Interviewer: The target is a zinc finger domain-containing protein from Actinomycetes, possibly just one domain of it, and the starting design is a 71-residue minibinder.

Target: MNRVDIPEILELVGISATDIAITHWHTTIGHLGIATVREAIEIHQRANTFLPTAREILDIAADIHERDNPTLQPARRHAVMTAYTLTGSLNHACPRCGAKPGDTCTAVTGLEAHAPCVARLTRKTVAA

Starting design: SEDEEFEALLARVREKTSGVPEEYRNELVGSLEWLRNDLGWSVDEIRTIAKRAVAIHIMVHRLSRALAAAQ

Backbone model:
């Protein structure tokens, strides 16, 4: 989006459109489409009562982009599997979710977790 | 209090992972809460493992973006 679009974005979040704020937000999110930024602001406002930073909007916009571009999901799964390999987490069972050696962890939602459970990152016994 | 120390630990973990997608950050925080609430780990024990867990979540996010950019 163009610099002239930034004052509208700042109004949506409730931030004064000073020249410093316009420059900062344009530098941080200016490569994004205005529709993506509007959705990111709505997501933040639905979940929070505090004003977003430009960085928080950038991060939510990255999530929207992954949702809208299915070809990015293989890269994410590869990164997740790399974490399992580097930590050796597949070499033993997970004490939290019950995943067997060789299996990835399950989140509390019932879906595959996005990283090894924290409890799986240690060899410390959990039967304390 | 140890409760205040744990909440401060969670706040710092959230701060350090602010660039990681919210869903993944919530998984991380929930796992730390499980260690305290279900296994009774001390805050000091959790702080130690949390450092490694934060690094792993950041690495997964950054590697995912780097691999996507290489396509």
């Amino acid at each position: 989006m163009n610099r002239v679009d930034i004052p509208e974005i700042l109004e949506l979040v409730g931030i004064s459109a000073t020249d410093i704020a316009i420059t900062h937000w344009h530098t941080t999110i200016g490569h994004l489409g205005i529709a993506t930024v509007r959705e990111a602001i709505e997501i933040h406002q639905r979940a929070n009562t505090f004003l977003p930073t430009a960085r928080e909007i950038l991060d939510i916009a990255a999530d929207i982009h992954e949702r809208d571009n299915p070809t990015l999901q293989p890269a994410r799964r590869h990164a997740v599997m790399t974490a399992y390999t580097l930590t050796g987490s597949l070499n033993h069972a997970c004490p939290r979710c019950g995943a067997k050696p060789g299996d990835t962890c399950t989140a509390v939602t019932g879906l595959e977790a996005h990283a090894p459970c924290v409890a799986r990152l240690t060899r410390k016994t959990v039967a304390a | 209090s140890e409760d205040e120390e744990f909440e401060a630990l969670l706040a710092r973990v959230r701060e350090k992972t602010s660039g990681v997608p919210e869903e993944y950050r919530n998984e991380l925080v929930g796992s730390l809460e499980w260690l305290r609430n279900d296994l009774g780990w001390s805050v000091d024990e959790i702080r130690t493992i949390a450092k490694r867990a934060v690094a792993i979540h950041i690495m997964v996010h950054r590697l995912s973006r780097a691999l996507a950019a290489a396509q």

How does the binder sit?

Designer: It rests on the target through its second and third helices. All structures and binding changes here are computed, not measured.

On helix 2, Glu27 hydrogen-bonds to the target's His114, and Trp34 lies against the target's Arg96 and Ala119. The binder's Ser31, Leu32, Leu35, Ile49 and Ala53 surround the target's Val118. On helix 3, Glu45 forms a salt bridge with the target's Lys124, while Met59, Val60, Leu63 and Leu67 follow the target helix from Ala75 to Ala83.

Interviewer: What does L39Q/I56V/S64E do?

Designer: It ranks higher than the start and becomes the current lead. On helix 2, Gln39 keeps leucine's contact with the target's Val126 and adds a hydrogen bond to the backbone of neighbouring Ala127. On helix 3, Val56 only grazes the target's Thr87 and Leu121, where isoleucine rested. Glu64, like serine, touches the target's Arg76, but brings a complementary charge. No one substitution can take the credit.

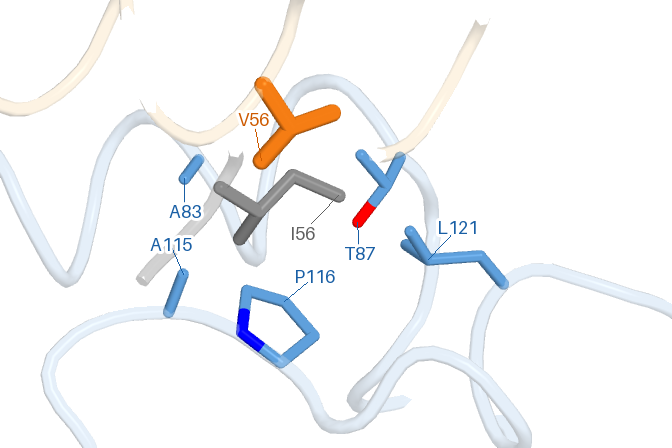
I56V is shown with target residues including Thr87 and Leu121, with the old side chain gray, the new one orange and the target's residues blue. Dashes in these pictures mark polar contacts in a single prediction; some don't hold up in repeat predictions, and the text doesn't count them.

Interviewer: What about I49V?

Designer: It is predicted to be harmless, with no gain, so the current lead stays. The shorter helix 3 side chain still meets the target's Val118 and Leu121 and adds Thr122, suggesting that either branched hydrophobic residue fits.

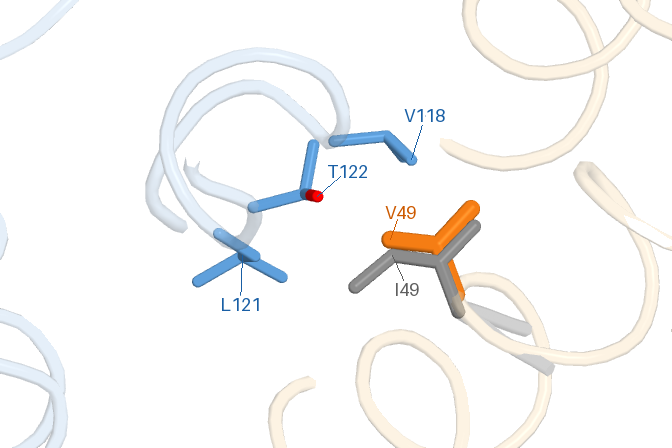
I49V is shown with the target's Val118, Leu121 and Thr122.

Interviewer: How does E45K/I49A/E64S fare?

Designer: This variant underperforms in silico. Lys45 gives up the salt bridge to the target's Lys124, and Ala49 hardly reaches the target's Val118. Ser64 stays against the target's Arg76 without a negative charge. Lost charge pairing and thinner hydrophobic cover could both contribute.

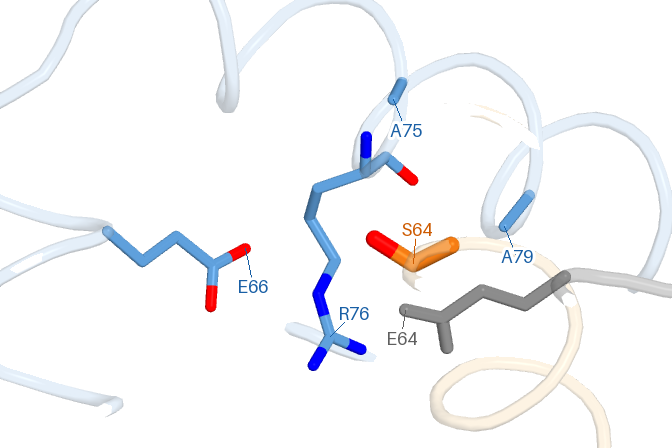
E64S appears beside the target's Ala75, Arg76 and Ala79.

Interviewer: And E23M/L28R/Q39E?

Designer: Together, these helix 2 substitutions are predicted to diminish binding. Met23 keeps the target's Ile60 but trades Asp59 and His114 for Thr109. Arg28 puts a charge near the target's hydrophobic Val118, which it only brushes, as leucine did. Glu39 lets go of the target's Val126 and Ala127. That detachment or the poorly placed arginine may be responsible.

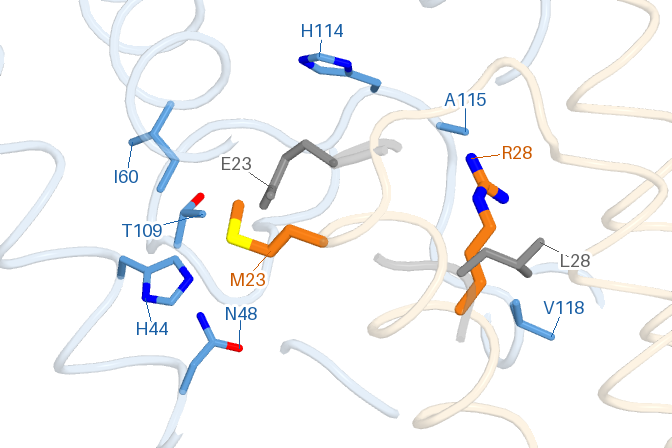
E23M and L28R are drawn with target residues including Ile60, Thr109 and Val118.

Interviewer: What happens with A68S?

Designer: It ranks level with the current lead and is not kept. Near the end of helix 3, alanine and serine both just skim the target's Ala75, so the added hydroxyl probably has little to act on.

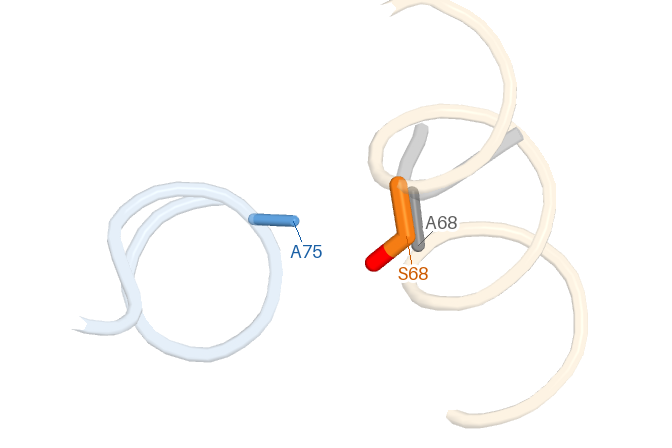
A68S is shown next to the target's Ala75.

Interviewer: And V60T?

Designer: That is predicted to be harmful. On helix 3, valine sits against the target's Ala79 and Val80, whereas threonine touches Ala79 and Ala83. The two are nearly the same shape, so the likely cost is putting a hydroxyl in place of a methyl group on a nonpolar surface.

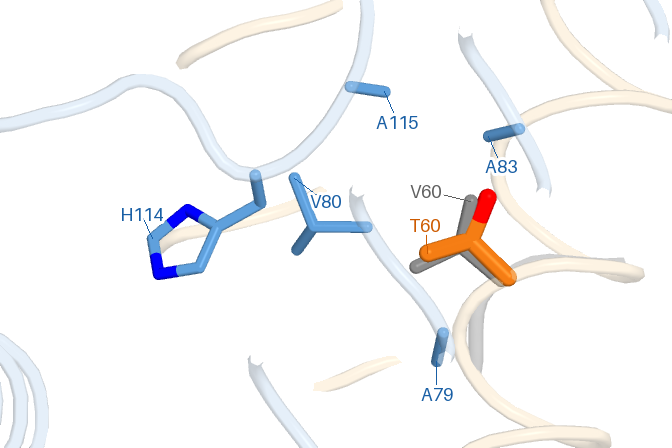
V60T appears among target residues including Ala79, Val80 and Ala83.

Interviewer: What comes of P21H/V56F/L67Q?

Designer: It ranks far lower. The complex cannot be modelled reliably, so only the old contacts offer clues. Phenylalanine may be too large for Val56's place near the target's Ala83 and Pro116. Glutamine replaces a leucine that lay against the target's Ala75 and His78, and losing Pro21, in marginal contact with the target's Asp59, may loosen a binder loop.

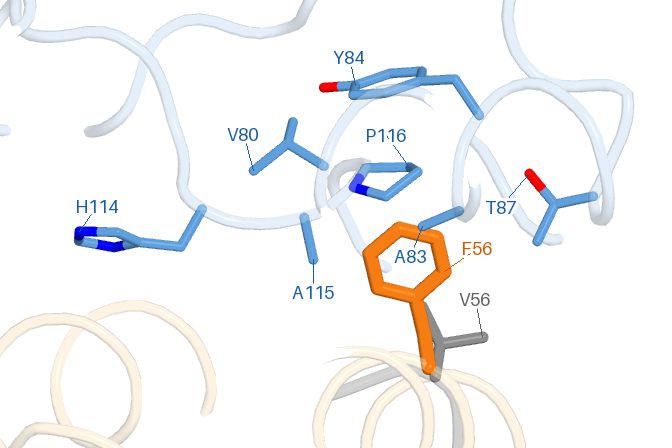
V56F, laid onto the earlier design's pose, is shown with target residues including Ala83, Thr87 and Pro116.

Interviewer: What about E23A alone?

Designer: Predicted binding is about unchanged, and the current lead stands. Alanine removes a negative charge near the target's Glu56 and hydrogen-bonds through its backbone to the target's Asp59. The binder's Tyr24 gains a hydrogen bond to the target's Asp63, while the binder's Glu27 exchanges its bonds to the target's His114 for a salt bridge with Arg96. These shifts may cancel.

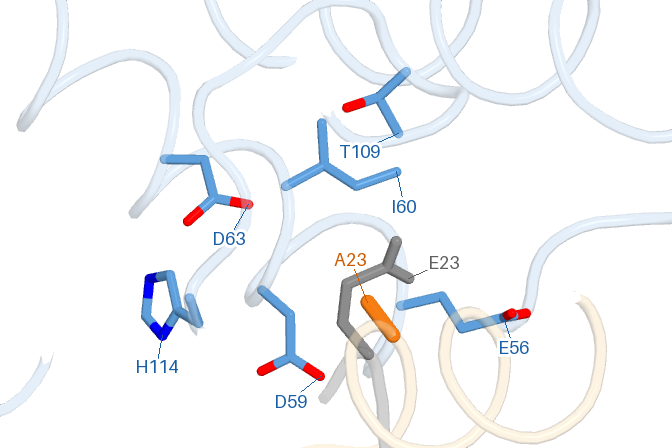
E23A is drawn with target residues including Glu56, Asp59 and His114.

Interviewer: How does Q39M/V56F/E64W do?

Designer: It underperforms badly in silico, with no trustworthy placement on the target. Methionine cannot make glutamine's hydrogen bond to the target's Ala127, and tryptophan replaces the charge beside the target's Arg76 with bulk. Both variants carrying Phe56 lack a reliable pose, which casts suspicion on that ring without isolating it.

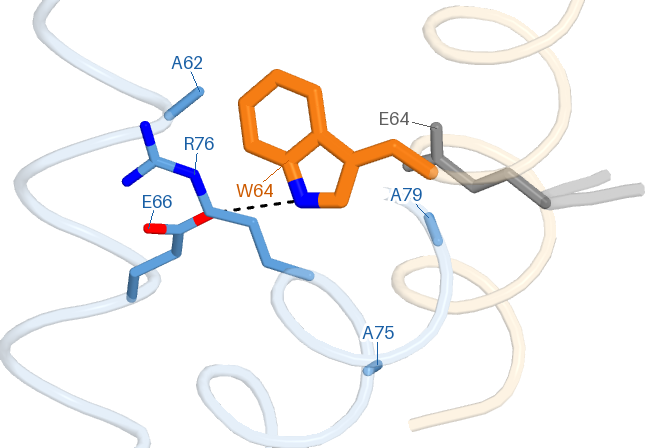
E64W appears with target residues including Glu66, Ala75 and Arg76.

Interviewer: And E27A/E64Y/A68S?

Designer: This combination is predicted to diminish binding sharply. Ala27 loses glutamate's hold on the target's Ala107, Ala113 and His114, hydrogen bonds included. Tyr64 still touches the target's Arg76 but is uncharged. Since A68S alone makes little difference, the other two substitutions are the likelier causes.

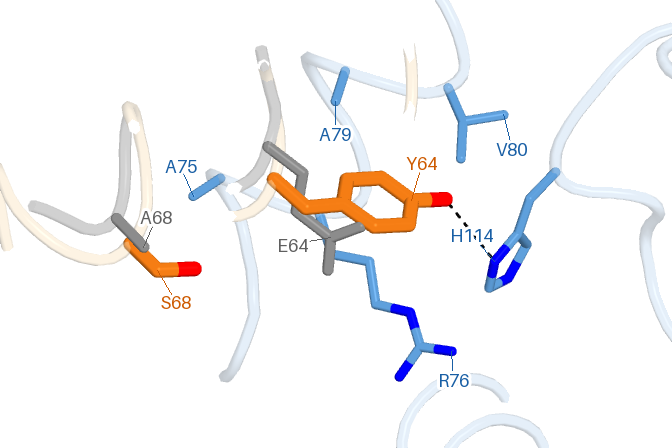
E64Y and A68S are shown near target residues including Ala75 and Arg76.

Interviewer: What does S31G do?

Designer: It outperforms the current lead in silico and takes its place. Serine on helix 2 rested against the target's Val118. Glycine scarcely meets that residue, and the binder's Leu35 loses contact with it too. The contacts don't explain the gain, though removing a hydroxyl from beside a hydrophobic side chain might help.

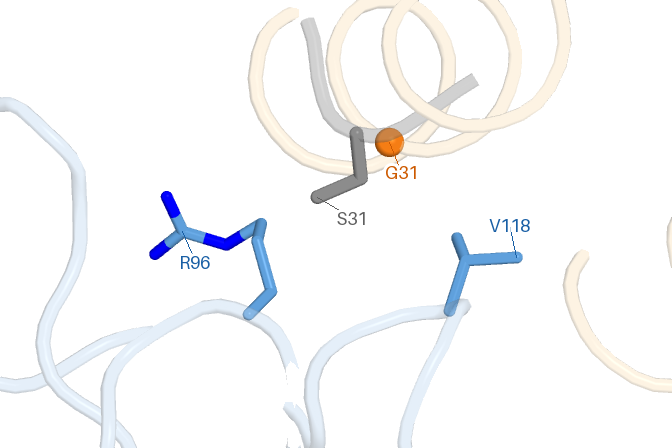
S31G is drawn with the target's Arg96 and Val118.

Interviewer: What about E22K?

Designer: It ranks about the same and is not carried forward. Lysine turns a like-charge pairing with the target's Glu56 into a salt bridge. Such pairs often add little when water can reach them, which may be the case here.

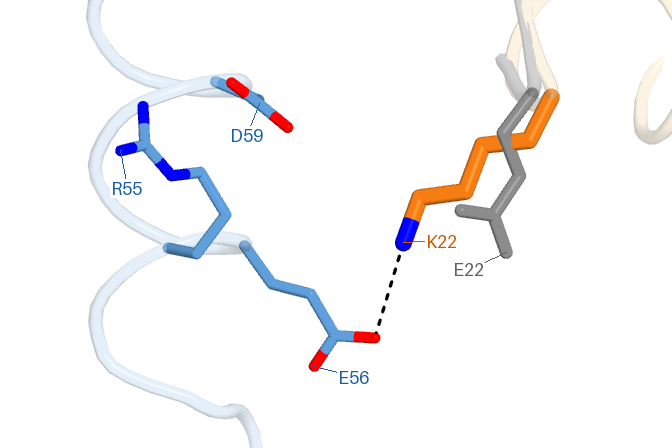
E22K appears beside the target's Arg55, Glu56 and Asp59.

Interviewer: And W34Y/R52F/V56A?

Designer: That variant is predicted to be very harmful. Tyr34 preserves tryptophan's contacts with the target's Arg96 and Ala119. On helix 3, however, Arg52 hydrogen-bonded to the target backbone at Thr87 and Leu121, and phenylalanine finds no lasting contact. Ala56 also draws back from the target's Leu121. The helix 3 losses seem the likelier explanation.

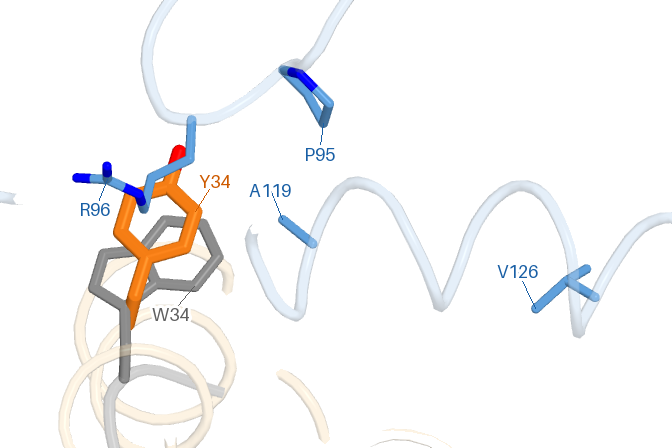
W34Y is shown with the target's Pro95, Arg96, Ala119 and Val126.

Interviewer: How does E23R compare?

Designer: It is predicted to be harmless but no help, so the binder keeps Glu23. Arginine forms salt bridges with the target's Asp59 and Asp63, yet also approaches the target's positive Arg76. Meanwhile the binder's Glu27 loses its hydrogen bond to the side chain of the target's His114. Gains and losses plausibly balance.

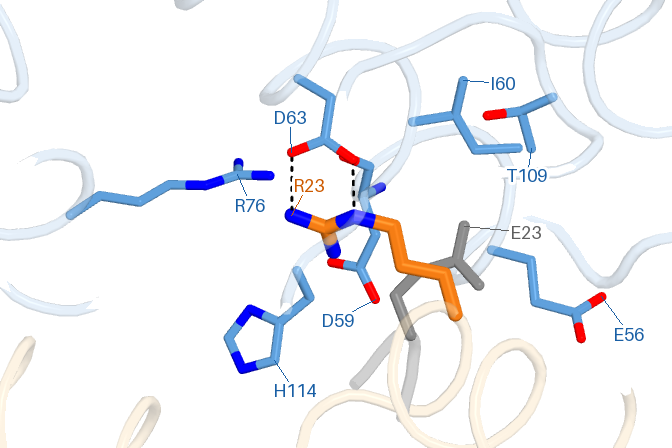
E23R is drawn among target residues including Asp59, Asp63 and Arg76.

Interviewer: What happens with E27F/R52F/M59F?

Designer: It ranks lower. All three rings find target surface: Phe27 at Ala107, Ala113 and Cys117, Phe52 at Thr87 and Leu121, and Phe59 at Thr82 as well as methionine's partners Ala83 and Leu86. But the hydrogen bonds from the binder's Glu27 and Arg52 are gone, and nonpolar contact apparently does not compensate.

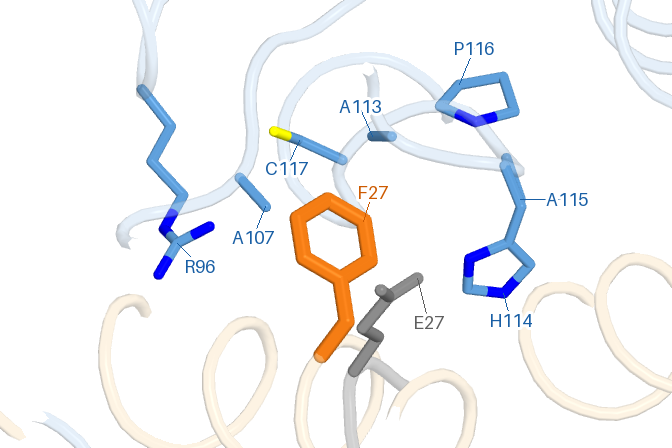
E27F appears with target residues including Ala107, Ala113, His114 and Cys117.

Interviewer: And Q39I/M59L/H61W?

Designer: This one is predicted to boost binding and becomes the current lead. Ile39 gives up the hydrogen bond to the target's Ala127 but stays on Val126, which the binder's Trp34 now reaches too. Leu59 leaves the target's Ala83 and only grazes Leu86. Trp61 on helix 3, like histidine before it, has no persistent target contact. A hydrophobic cluster around the target's Val126 may help, but the contacts leave the cause open.

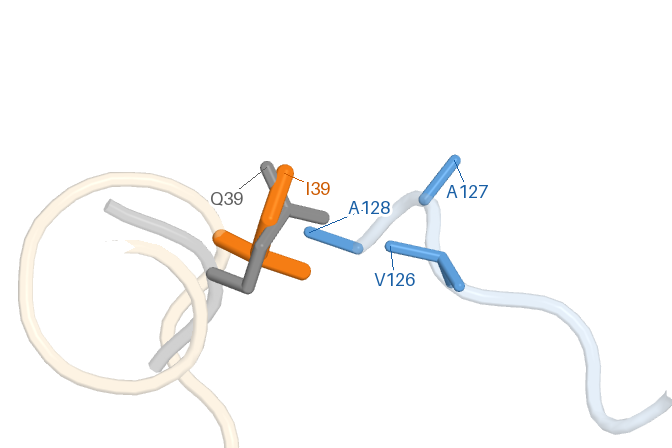
Q39I is shown with the target's Val126, Ala127 and Ala128.

Interviewer: What about E23M/W41F/V56L?

Designer: In silico, it underperforms. Met23 moves from the target's His114 to Asp59 and Ile60. In the binder's loop, Phe41 keeps the target's Lys124 and Val126 and adds Thr122. Leu56 extends beyond the target's Leu121 to Ala83, Thr87 and Pro116, but the binder's Arg52 loses its bond to that threonine, and the binder's Val60 leaves the target's Val80. Leucine may be crowding its neighbours.

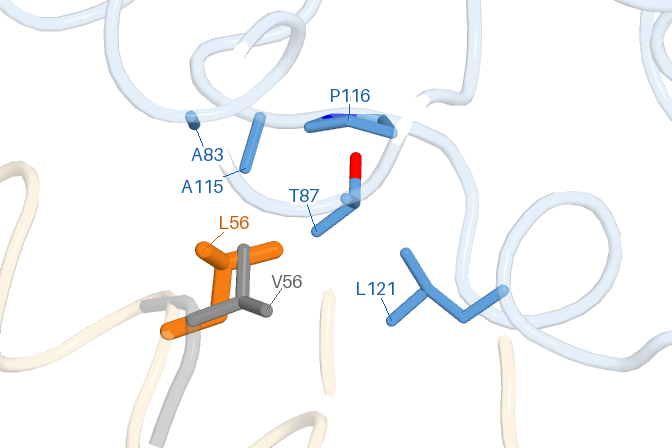
V56L is drawn with target residues including Ala83, Thr87, Pro116 and Leu121.

Interviewer: How does E22A/E27L/L59M fare?

Designer: It ranks far lower. Position 22 has little target contact either way, and Met59 regains the target's Ala83 and Leu86. Leu27 touches the target's His114 and Ala115, but leaves Ala107 and Ala113 and cannot make glutamate's hydrogen bonds. That is the likeliest cost, consistent with the other variants lacking Glu27.

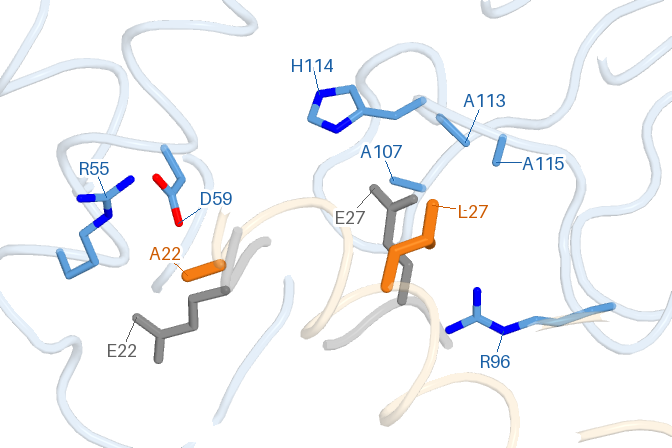
E27L and E22A appear with target residues including Arg55, Asp59, His114 and Ala115.

Interviewer: Which design comes out best overall?

Designer: The one carrying S31G/L39I/I56V/M59L/H61W/S64E relative to the start. It ranks far higher than the starting design, and its interface is predicted with confidence.

Final design: SEDEEFEALLARVREKTSGVPEEYRNELVGGLEWLRNDIGWSVDEIRTIAKRAVAVHILVWRLERALAAAQ

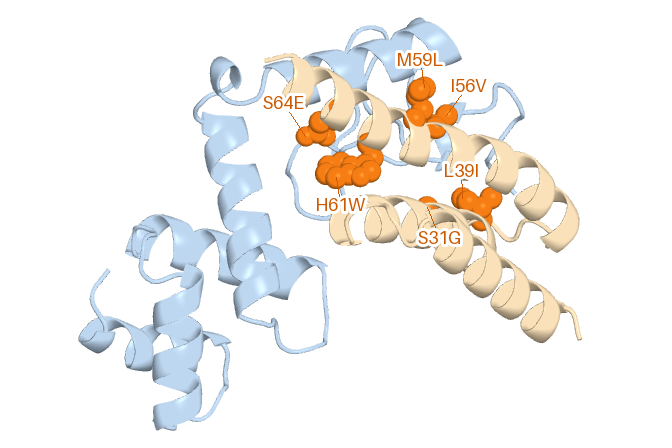
The whole final complex is shown with the target pale blue, the binder pale orange and the side chains that differ from the start as orange spheres.

Interviewer: What does this target want from a binder?

Designer: The predictions favor polar anchors around closely fitted hydrophobic side chains. The binder's anchors appear to be Glu27 at the target's His114 and Arg52 at the target backbone of Thr87 and Leu121. The binder's acidic Glu45 and Glu64 face the target's Lys124 and Arg76. Every variant removing one of these ranks lower, though always alongside other substitutions.

On helix 3, the predictions favor nonpolar valine at 60, isoleucine or valine at 49, and valine at 56, with Leu63 and Leu67 continuing along the target helix. On helix 2 they favor glycine at 31, a gain seen on its own, and the binder's Trp34 and Ile39 join its loop residue Trp41 around the target's Val126.

They argue against a hydroxyl at binder position 60 and, less directly, against nonpolar replacements at 27 or 52 and against alanine, leucine or especially phenylalanine at 56. New salt bridges from 22 or 23 bring no predicted benefit, so an added contact is not enough reason to keep a substitution.